Researcher: A glutamate on one of the target's strands faces an arginine, a lysine and another glutamate from the binder. The target is a cysteine-rich CPCC domain-containing protein from Gammaproteobacteria, with this sequence: MNEFARKRSKFDAVSKNIRLGIRSLFKTINRVTCPCCGYPTLAERGQYDICELCNWEDDGQDDEDSHTVFGGPNGGYSLDMARTNFVKYGSMYSPENDTRITGDSVERAALKVQLVEIFDNLLSENDANLSSIWKAVLKLEKALDRELTRSIKEYEKSLK

Our first working design is this 63-residue minibinder: MKELAKKLLKAAKDDKEMYRTVILEAIRWPQAGDTPKEFLETLIKKAKNKEIKEAIEEMYAEQ

Predicted complex (target, then binder):
């Protein structure tokens, strides 16, 4: 099993039945890893949710078909290409071949770096602070979503 | 293509989630080789409101 698969497995072990402080007494959440970046950004596989870190839209692809270009929402990128691009550029997109660099302002890029660092804290040995770390994850994800709202407004303006 | 996006946003105006989804998918609108049908197929899969889904399906049939 390669290092990427091992890291995904480690995240799976800490991403089940996540308890969120006192106010989430009646709520636990689950996370699964994105097949492109390997971070636990998705609530569920195969729902066409867009990963906030790498922009991969999860159509259910994974290791078994990672070499195939299916088209659709991920365009001309196979999962293998998207994985390589994420390591190099922090996104599924190649900036040399895709000028569309979707939604990533300087501010969003900085938030993505912080989110990766906080996710990696989940893999700290015997960390009794998992709930606190997950709260920080959710806070950063909300900040990423707010930055995406700016891109949405810019697109709306471009239609006029 | 901008005209198609305007039509979709008008159809989704009362569904905030779908309105947002149309924009996020439109920003992603595929590079070379992608067609309006492929774009609309993605939106049809994500539409939860039946009336909006049917409107998008009608747009798909017109392509």
């Amino acid at each position: 099993m390669n290092e990427f698969a091992r890291k995904r497995s480690k995240f799976d072990a800490v991403s089940k039945n996540i308890r969120l402080g006192i106010r989430s007494l009646f709520k636990t959440i689950n996370r699964v890893t994105c097949p492109c970046c390997g971070y636990p950004t998705l609530a569920e596989r195969g729902q066409y949710d867009i990963c906030e870190l790498c922009n991969w839209e999860d159509d259910g692809q994974d290791d078994e078909d990672s070499h195939t270009v299916f088209g659709g929402p991920n365009g001309g990128y196979s999962l293998d290409m998207a994985r390589t691009n994420f390591v190099k550029y922090g996104s599924m997109y190649s900036p040399e071949n895709d000028t569309r660099i979707t939604g990533d302002s300087v501010e969003r890029a900085a938030l993505k770096v912080q989110l990766v660092e906080i996710f990696d804290n989940l893999l700290s040995e015997n960390d009794a602070n998992l709930s606190s770390i997950w709260k920080a994850v959710l806070k950063l994800e909300k900040a990423l979503d707010r930055e995406l709202t700016r891109s949405i407004k810019e697109y709306e303006k471009s239609l006029k | 293509m901008k005209e198609l996006a305007k039509k979709l946003l008008k159809a989704a105006k009362d569904d905030k989630e779908m309105y947002r989804t149309v924009i996020l998918e439109a920003i992603r609108w595929p590079q070379a080789g992608d067609t309006p049908k492929e774009f609309l197929e993605t939106l049809i899969k994500k539409a939860k409101n039946k009336e909006i889904k049917e409107a998008i399906e009608e747009m798909y049939a017109e392509q």

Modeller: That glutamate is the target's Glu57. All structures and binding outcomes here are computed, and none is measured. Mutated residues always belong to the binder, and their contact partners to the target.

Researcher: In helix 2, Ile23 rests against Ile152, Tyr155 and Glu156, while Glu25 sits near the like-charged Glu57. If I introduce I23V/E25D, does binding go down?

Modeller: Yes, predicted binding drops sharply, with no reliable pose. Valine may underfill the contact, but either shortened side chain could be responsible.

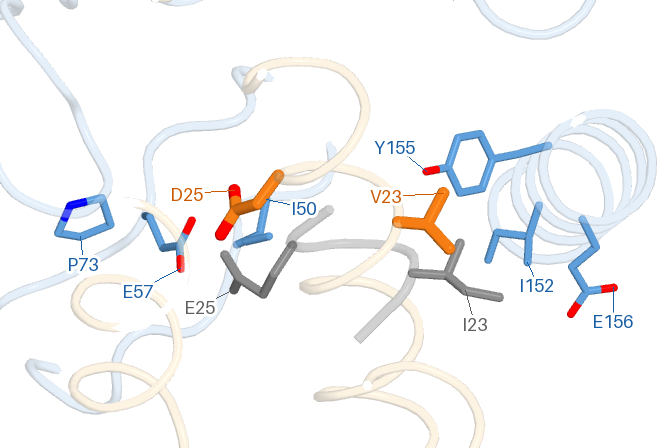
I23V/E25D near target Glu57, Ile152 and Tyr155, with old side chains gray, new ones orange and target residues blue. Each close-up shows one of several predicted models, with close polar atoms joined by dashes; the discussion ignores those that don't recur across predictions.

Researcher: Arg28, in helix 2, touches Ile50, salt-bridges Glu57, and hydrogen-bonds to Asn74, Tyr93 and the backbones of Asn55 and Pro73. Would R28E be an upgrade?

Modeller: No, a large predicted downgrade, leaving the pose uncertain. Glutamate cannot donate arginine's hydrogen bonds and probably repels Glu57.

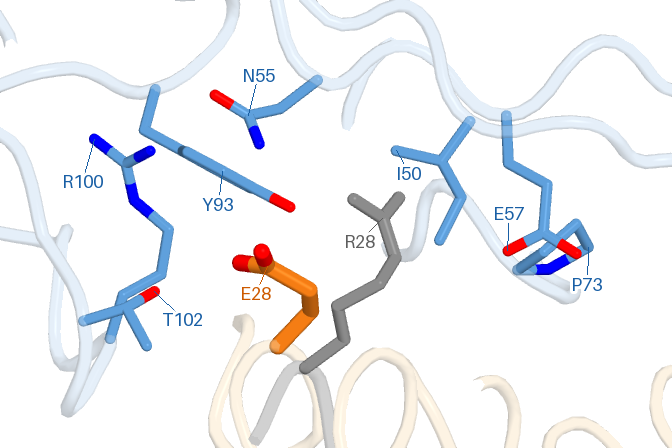
R28E among target Asn55, Glu57 and Tyr93.

Researcher: Trp29, next along, has no steady target contact. Evaluate W29D against the working design.

Modeller: It probably underperforms badly, and no dependable pose emerges. Lost contacts don't explain this; aspartate may weaken the helix or bring unwelcome charge.

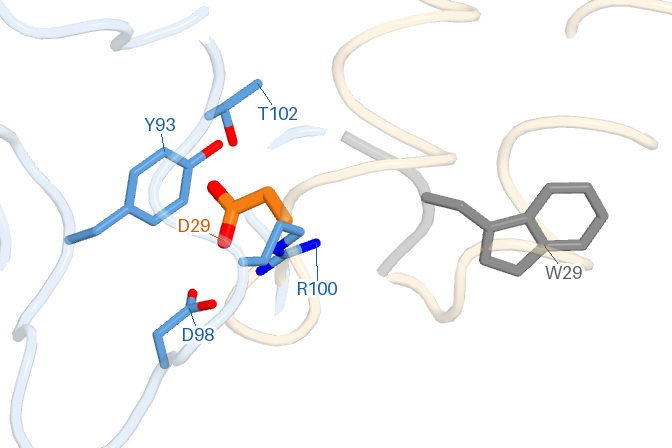
W29D laid onto the working design's pose, near target Tyr93, Asp98 and Arg100.

Researcher: Back to Ile23, against Ile152, Tyr155 and Glu156. Rate I23H: helps, hurts or neutral?

Modeller: It hurts predicted binding greatly, and the binder's placement is unclear. A polar ring probably fits this largely hydrophobic patch poorly.

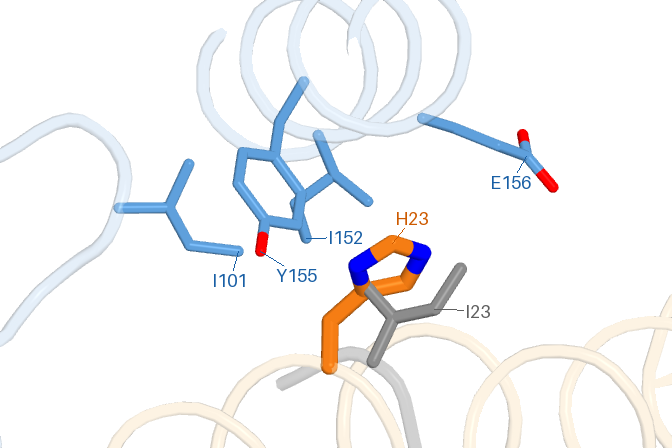
I23H beside target Ile152, Tyr155 and Glu156.

Researcher: Lys46, in helix 3, lies against Tyr48, hydrogen-bonds to its backbone and salt-bridges Glu57. Does binding go down with K46W?

Modeller: Yes, it falls steeply in the prediction, without a trustworthy pose. Tryptophan removes the charge that pairs with Glu57 and may crowd the target's strands.

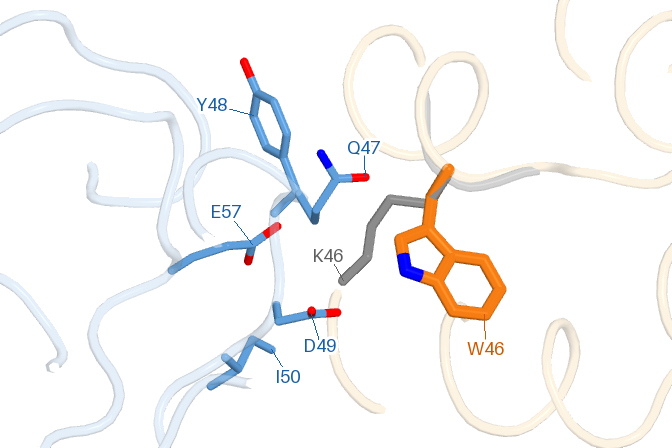
K46W laid onto the working design's pose, near target Tyr48 and Glu57.

Researcher: Tyr19, in helix 2, hydrogen-bonds to Glu156. Suppose someone swaps in Y19R. Is that an upgrade?

Modeller: No, more of a wash in predicted binding, so tyrosine stays. Arg19 salt-bridges Glu156, but the binder's Lys2, Ala5 and Ile27 lose contacts with Ser158, Tyr155 and Thr102 respectively, perhaps offsetting that gain.

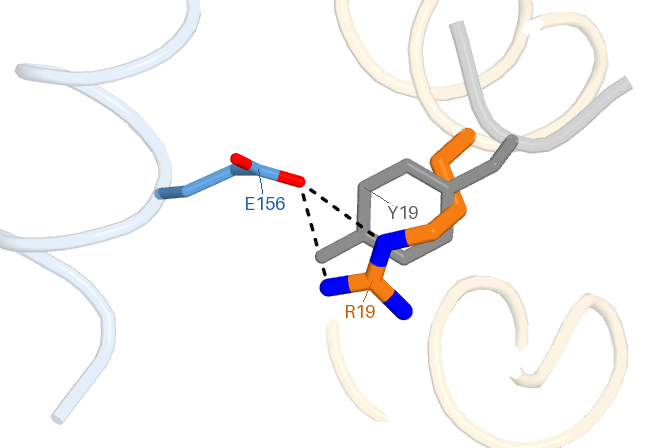
Y19R beside target Glu156.

Researcher: Arg28 holds that polar network around Glu57. How does R28V compare with the working design?

Modeller: It probably falls far short. No pose is convincing, likely because valine has neither the reach nor the polar groups for the network.

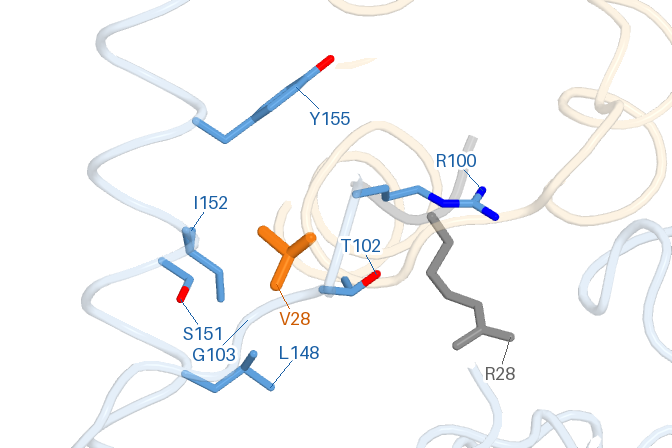
R28V laid onto the working design's pose, with target Thr102, Leu148 and Ile152.

Researcher: Ile23 sits on the Ile152 patch, and Asp34, in a binder loop, grazes Gly72 and Gly75. How do you rate I23R/D34E?

Modeller: It hurts modelled binding severely, leaving no settled pose. Burying arginine's charge is a plausible cause, though the loop mutation may contribute.

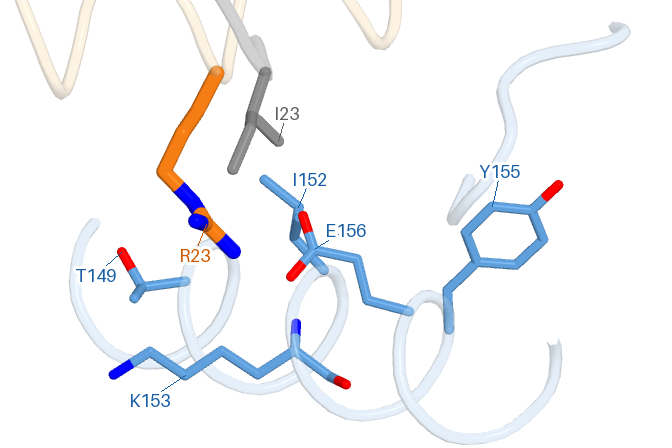
I23R near target Ile152, Tyr155 and Glu156.

Researcher: If I introduce R28Q, replacing the arginine paired with Glu57, does binding go down?

Modeller: Yes, computed binding drops heavily. Gln28 still touches Ile50 and hydrogen-bonds to Tyr93, but the salt bridge and other hydrogen bonds disappear, and the binder's Ile27 leaves Thr102. Polarity alone seems insufficient without arginine's charged, branching tip.

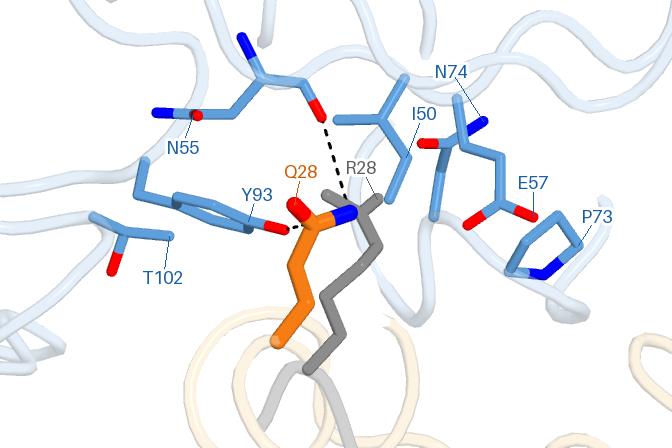
R28Q among target Ile50, Glu57 and Tyr93.

Researcher: Glu25 places its negative charge close to Glu57. Would E25M be an upgrade?

Modeller: No, a major predicted downgrade, with no reliable pose. The contacts don't explain why removing an apparent repulsion costs so much. The glutamate might support the binder's own structure.

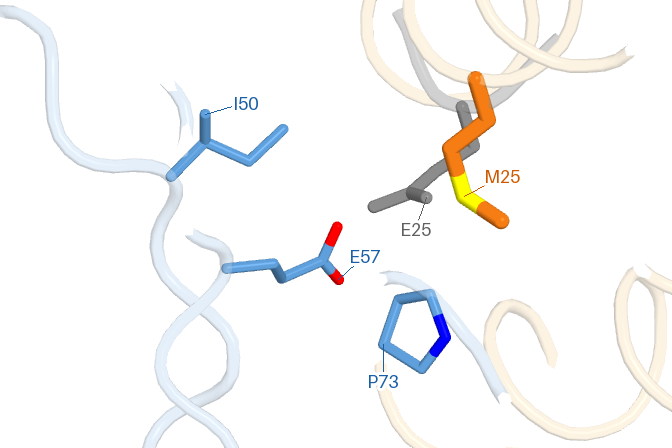
E25M laid onto the working design's pose, near target Ile50, Glu57 and Pro73.

Researcher: Leu9, in helix 1, just brushes Leu159, and Glu25 neighbours Glu57. Evaluate L9F/E25F.

Modeller: It probably underperforms by a wide margin, and its placement is uncertain. That fits a need for Glu25, although the two phenylalanines' effects can't be separated.

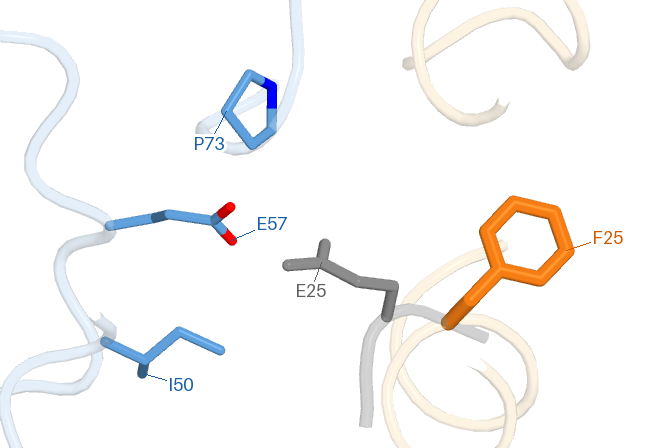
E25F near target Ile50, Glu57 and Pro73.

Researcher: Gln31, in helix 2, makes only glancing contact with Asp98 and Thr99. Does Q31S help, hurt or do neither?

Modeller: It helps predicted binding and enters the working design. Ser31 settles against Tyr93. The binder's Ala32 now meets Asn74, its Thr42 meets Pro73, and its Glu38 hydrogen-bonds to Gly72's backbone. The smaller side chain may let the binder approach these target loops more closely.

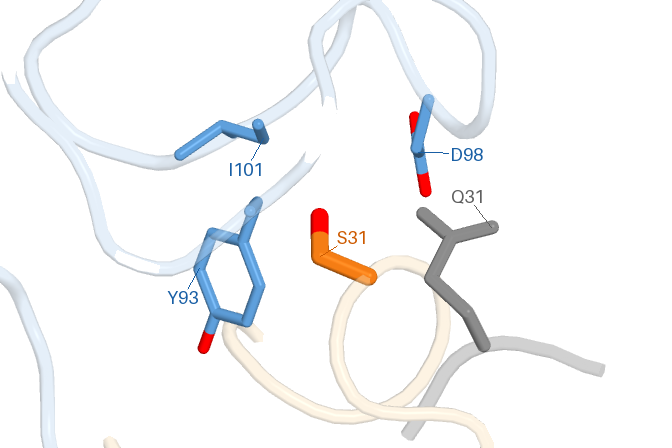
Q31S near target Tyr93, Asp98 and Ile101, with the old binder laid onto the new pose.

Researcher: Ile27, in helix 2, contacts Ser151 and Tyr155, while Thr42, in helix 3, touches Pro73. Does binding go down with I27S/T42W?

Modeller: Yes, a large drop is predicted. Ser27 touches Arg100 and Ile101, and its backbone hydrogen-bonds to Thr99. Trp42 meets Tyr48 and Pro73, and the binder's Tyr19 gains packing against Glu156. However, the binder's Ala26, Ser31 and Ala32 lose Tyr155, Tyr93 and Asn74 respectively. Either mutation may shift the binder into a poorer fit.

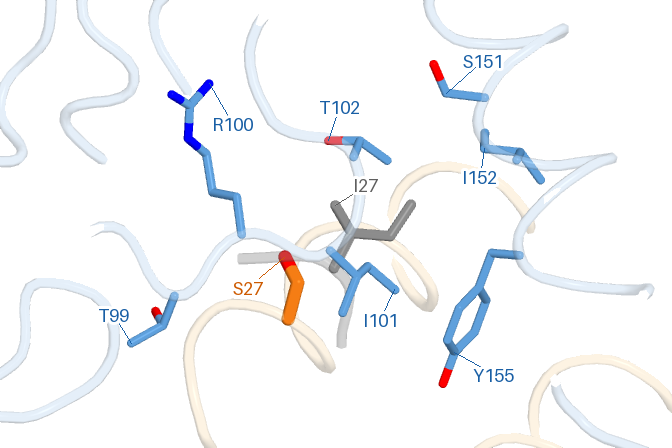
I27S among target Thr99, Ile101 and Tyr155.

Researcher: Arg20, in helix 2, salt-bridges Asp145 and touches Ile152, while Arg28 pairs with Glu57. Would R20L/R28Y be an upgrade?

Modeller: No, a steep computed downgrade, without a credible pose. Both positive charges go. Losing Arg28 could account for this alone, so Arg20's importance remains unclear.

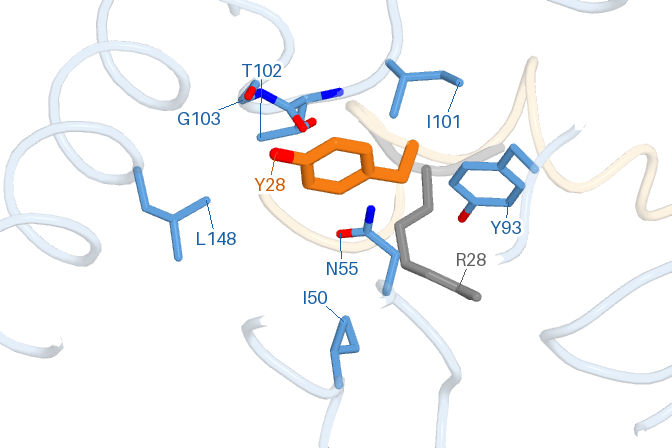
R28Y laid onto the working design's pose, near target Ile50, Asn55 and Tyr93.

Researcher: Evaluate I27N, which replaces only the isoleucine against Ser151 and Tyr155.

Modeller: It probably underperforms the working design. Asn27 touches Ile101 and Tyr155, but the binder's Ala32 loses Asn74, and its Glu38 loses Gly71 and Gly72. A hydrophobic side chain here may help seat the binder against that loop too.

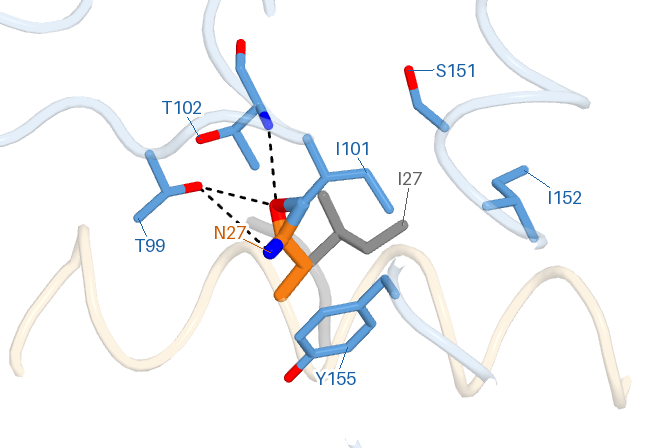
I27N near target Ile101, Ser151 and Tyr155.

Researcher: Lys6, in helix 1, touches Leu159 and hydrogen-bonds to its backbone. Asp34 skims Gly72, Pro73 and Gly75. Rate K6L/D34T.

Modeller: It helps in the prediction, and both mutations carry forward. Leu6 keeps the Leu159 contact without the hydrogen bond, and Thr34 rests on Pro73. Uncharged side chains may suit these nonpolar partners, but neither mutation can be credited alone.

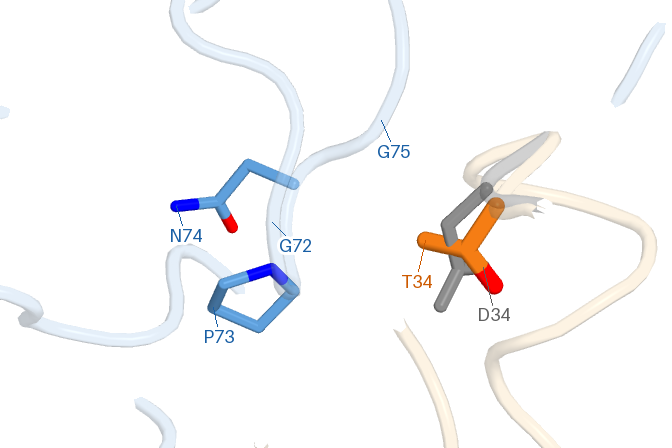
D34T beside target Gly72, Pro73 and Gly75.

Researcher: Ala5, in helix 1, now scarcely reaches Tyr155 and Leu159, and Trp29 still lacks a steady partner. If I introduce A5V/W29A, does binding go down?

Modeller: No, predicted binding goes up, and both join the working design. Val5 packs against Leu159, Ala29 makes no lasting contact, and the binder's Ser31 loses a hydrogen bond to Asn97's backbone. Added packing or reduced bulk could be responsible. It also suggests that W29D's problem lies in adding aspartate more than in losing tryptophan.

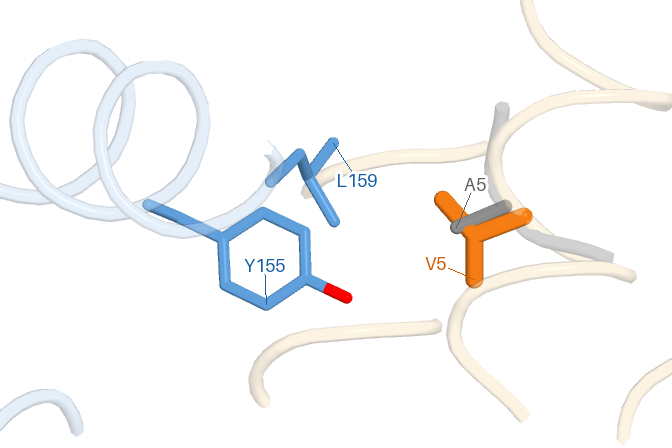
A5V beside target Tyr155 and Leu159.

Researcher: Lys2, in helix 1, touches Leu159, and Lys46 engages Tyr48 and Glu57. Suppose someone swaps in K2R/K46Y. An upgrade?

Modeller: No, a predicted downgrade. Arg2 adds a hydrogen bond to Leu159's backbone, while Tyr46 keeps the Tyr48 contacts but loses the salt bridge. That loss is a plausible cause, consistent with K46W, though not isolated here.

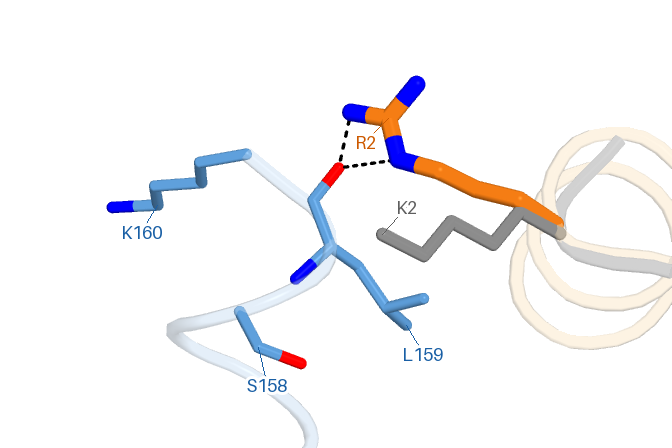
K2R near target Ser158, Leu159 and Lys160.

Researcher: Thr34 rests on Pro73. How does T34Q compare with the working design?

Modeller: It probably matches it, so threonine stays. Gln34 keeps the Pro73 contact and hydrogen-bonds to Gly72's backbone. The binder's Ser31 gains a hydrogen bond to Thr99, while its Ile27 loses contact with Ile152. These changes may cancel out.

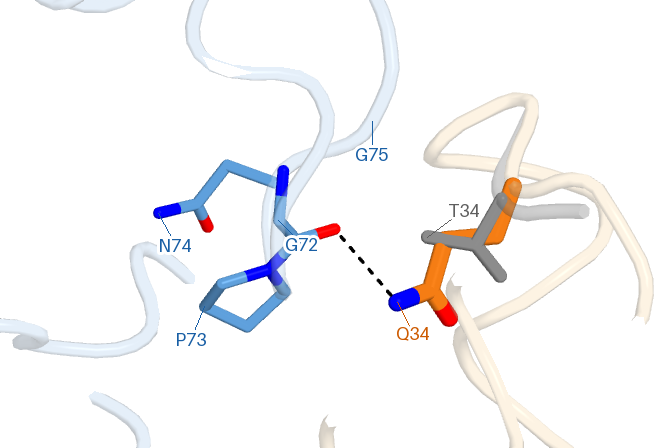
T34Q beside target Gly72 and Pro73.

Researcher: Which design is best overall?

Modeller: The one carrying A5V/K6L/W29A/Q31S/D34T. It is predicted to bind far better than the start, with a confidently modelled interface. Its sequence is: MKELVLKLLKAAKDDKEMYRTVILEAIRAPSAGTTPKEFLETLIKKAKNKEIKEAIEEMYAEQ

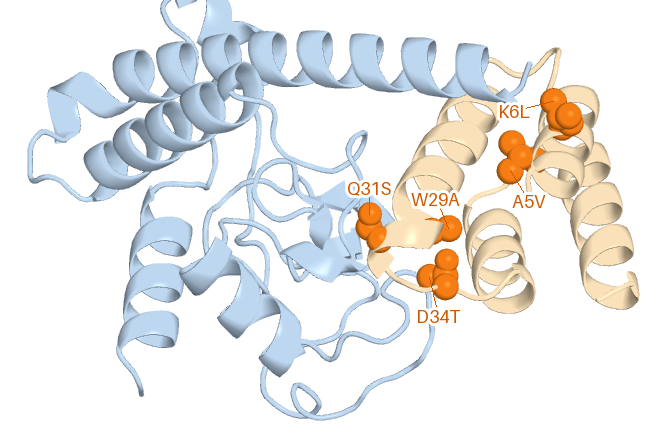
The final complex, with the target pale blue, the binder pale orange and side chains that differ from the start as orange spheres.

Researcher: What does this target want from a binder?

Modeller: The predictions favor arginine at binder position 28, pairing with the target's Glu57 and hydrogen-bonding around it, and lysine at 46, engaging Glu57 and Tyr48. They favor isoleucines at binder positions 23 and 27, against the target helix bearing Ile152 and Tyr155, and a small serine at 31, beside its Tyr93.

With less certainty, because these mutations come in pairs, they favor aliphatic side chains at binder positions 5 and 6 against Leu159, alanine at 29, and uncharged threonine or glutamine at 34 against Pro73.

They disfavor replacing the binder's Arg28, putting polar side chains at 23 or 27, aromatics at 46 or aspartate at 29. They also favor leaving the binder's Glu25 alone, despite the like charge beside it.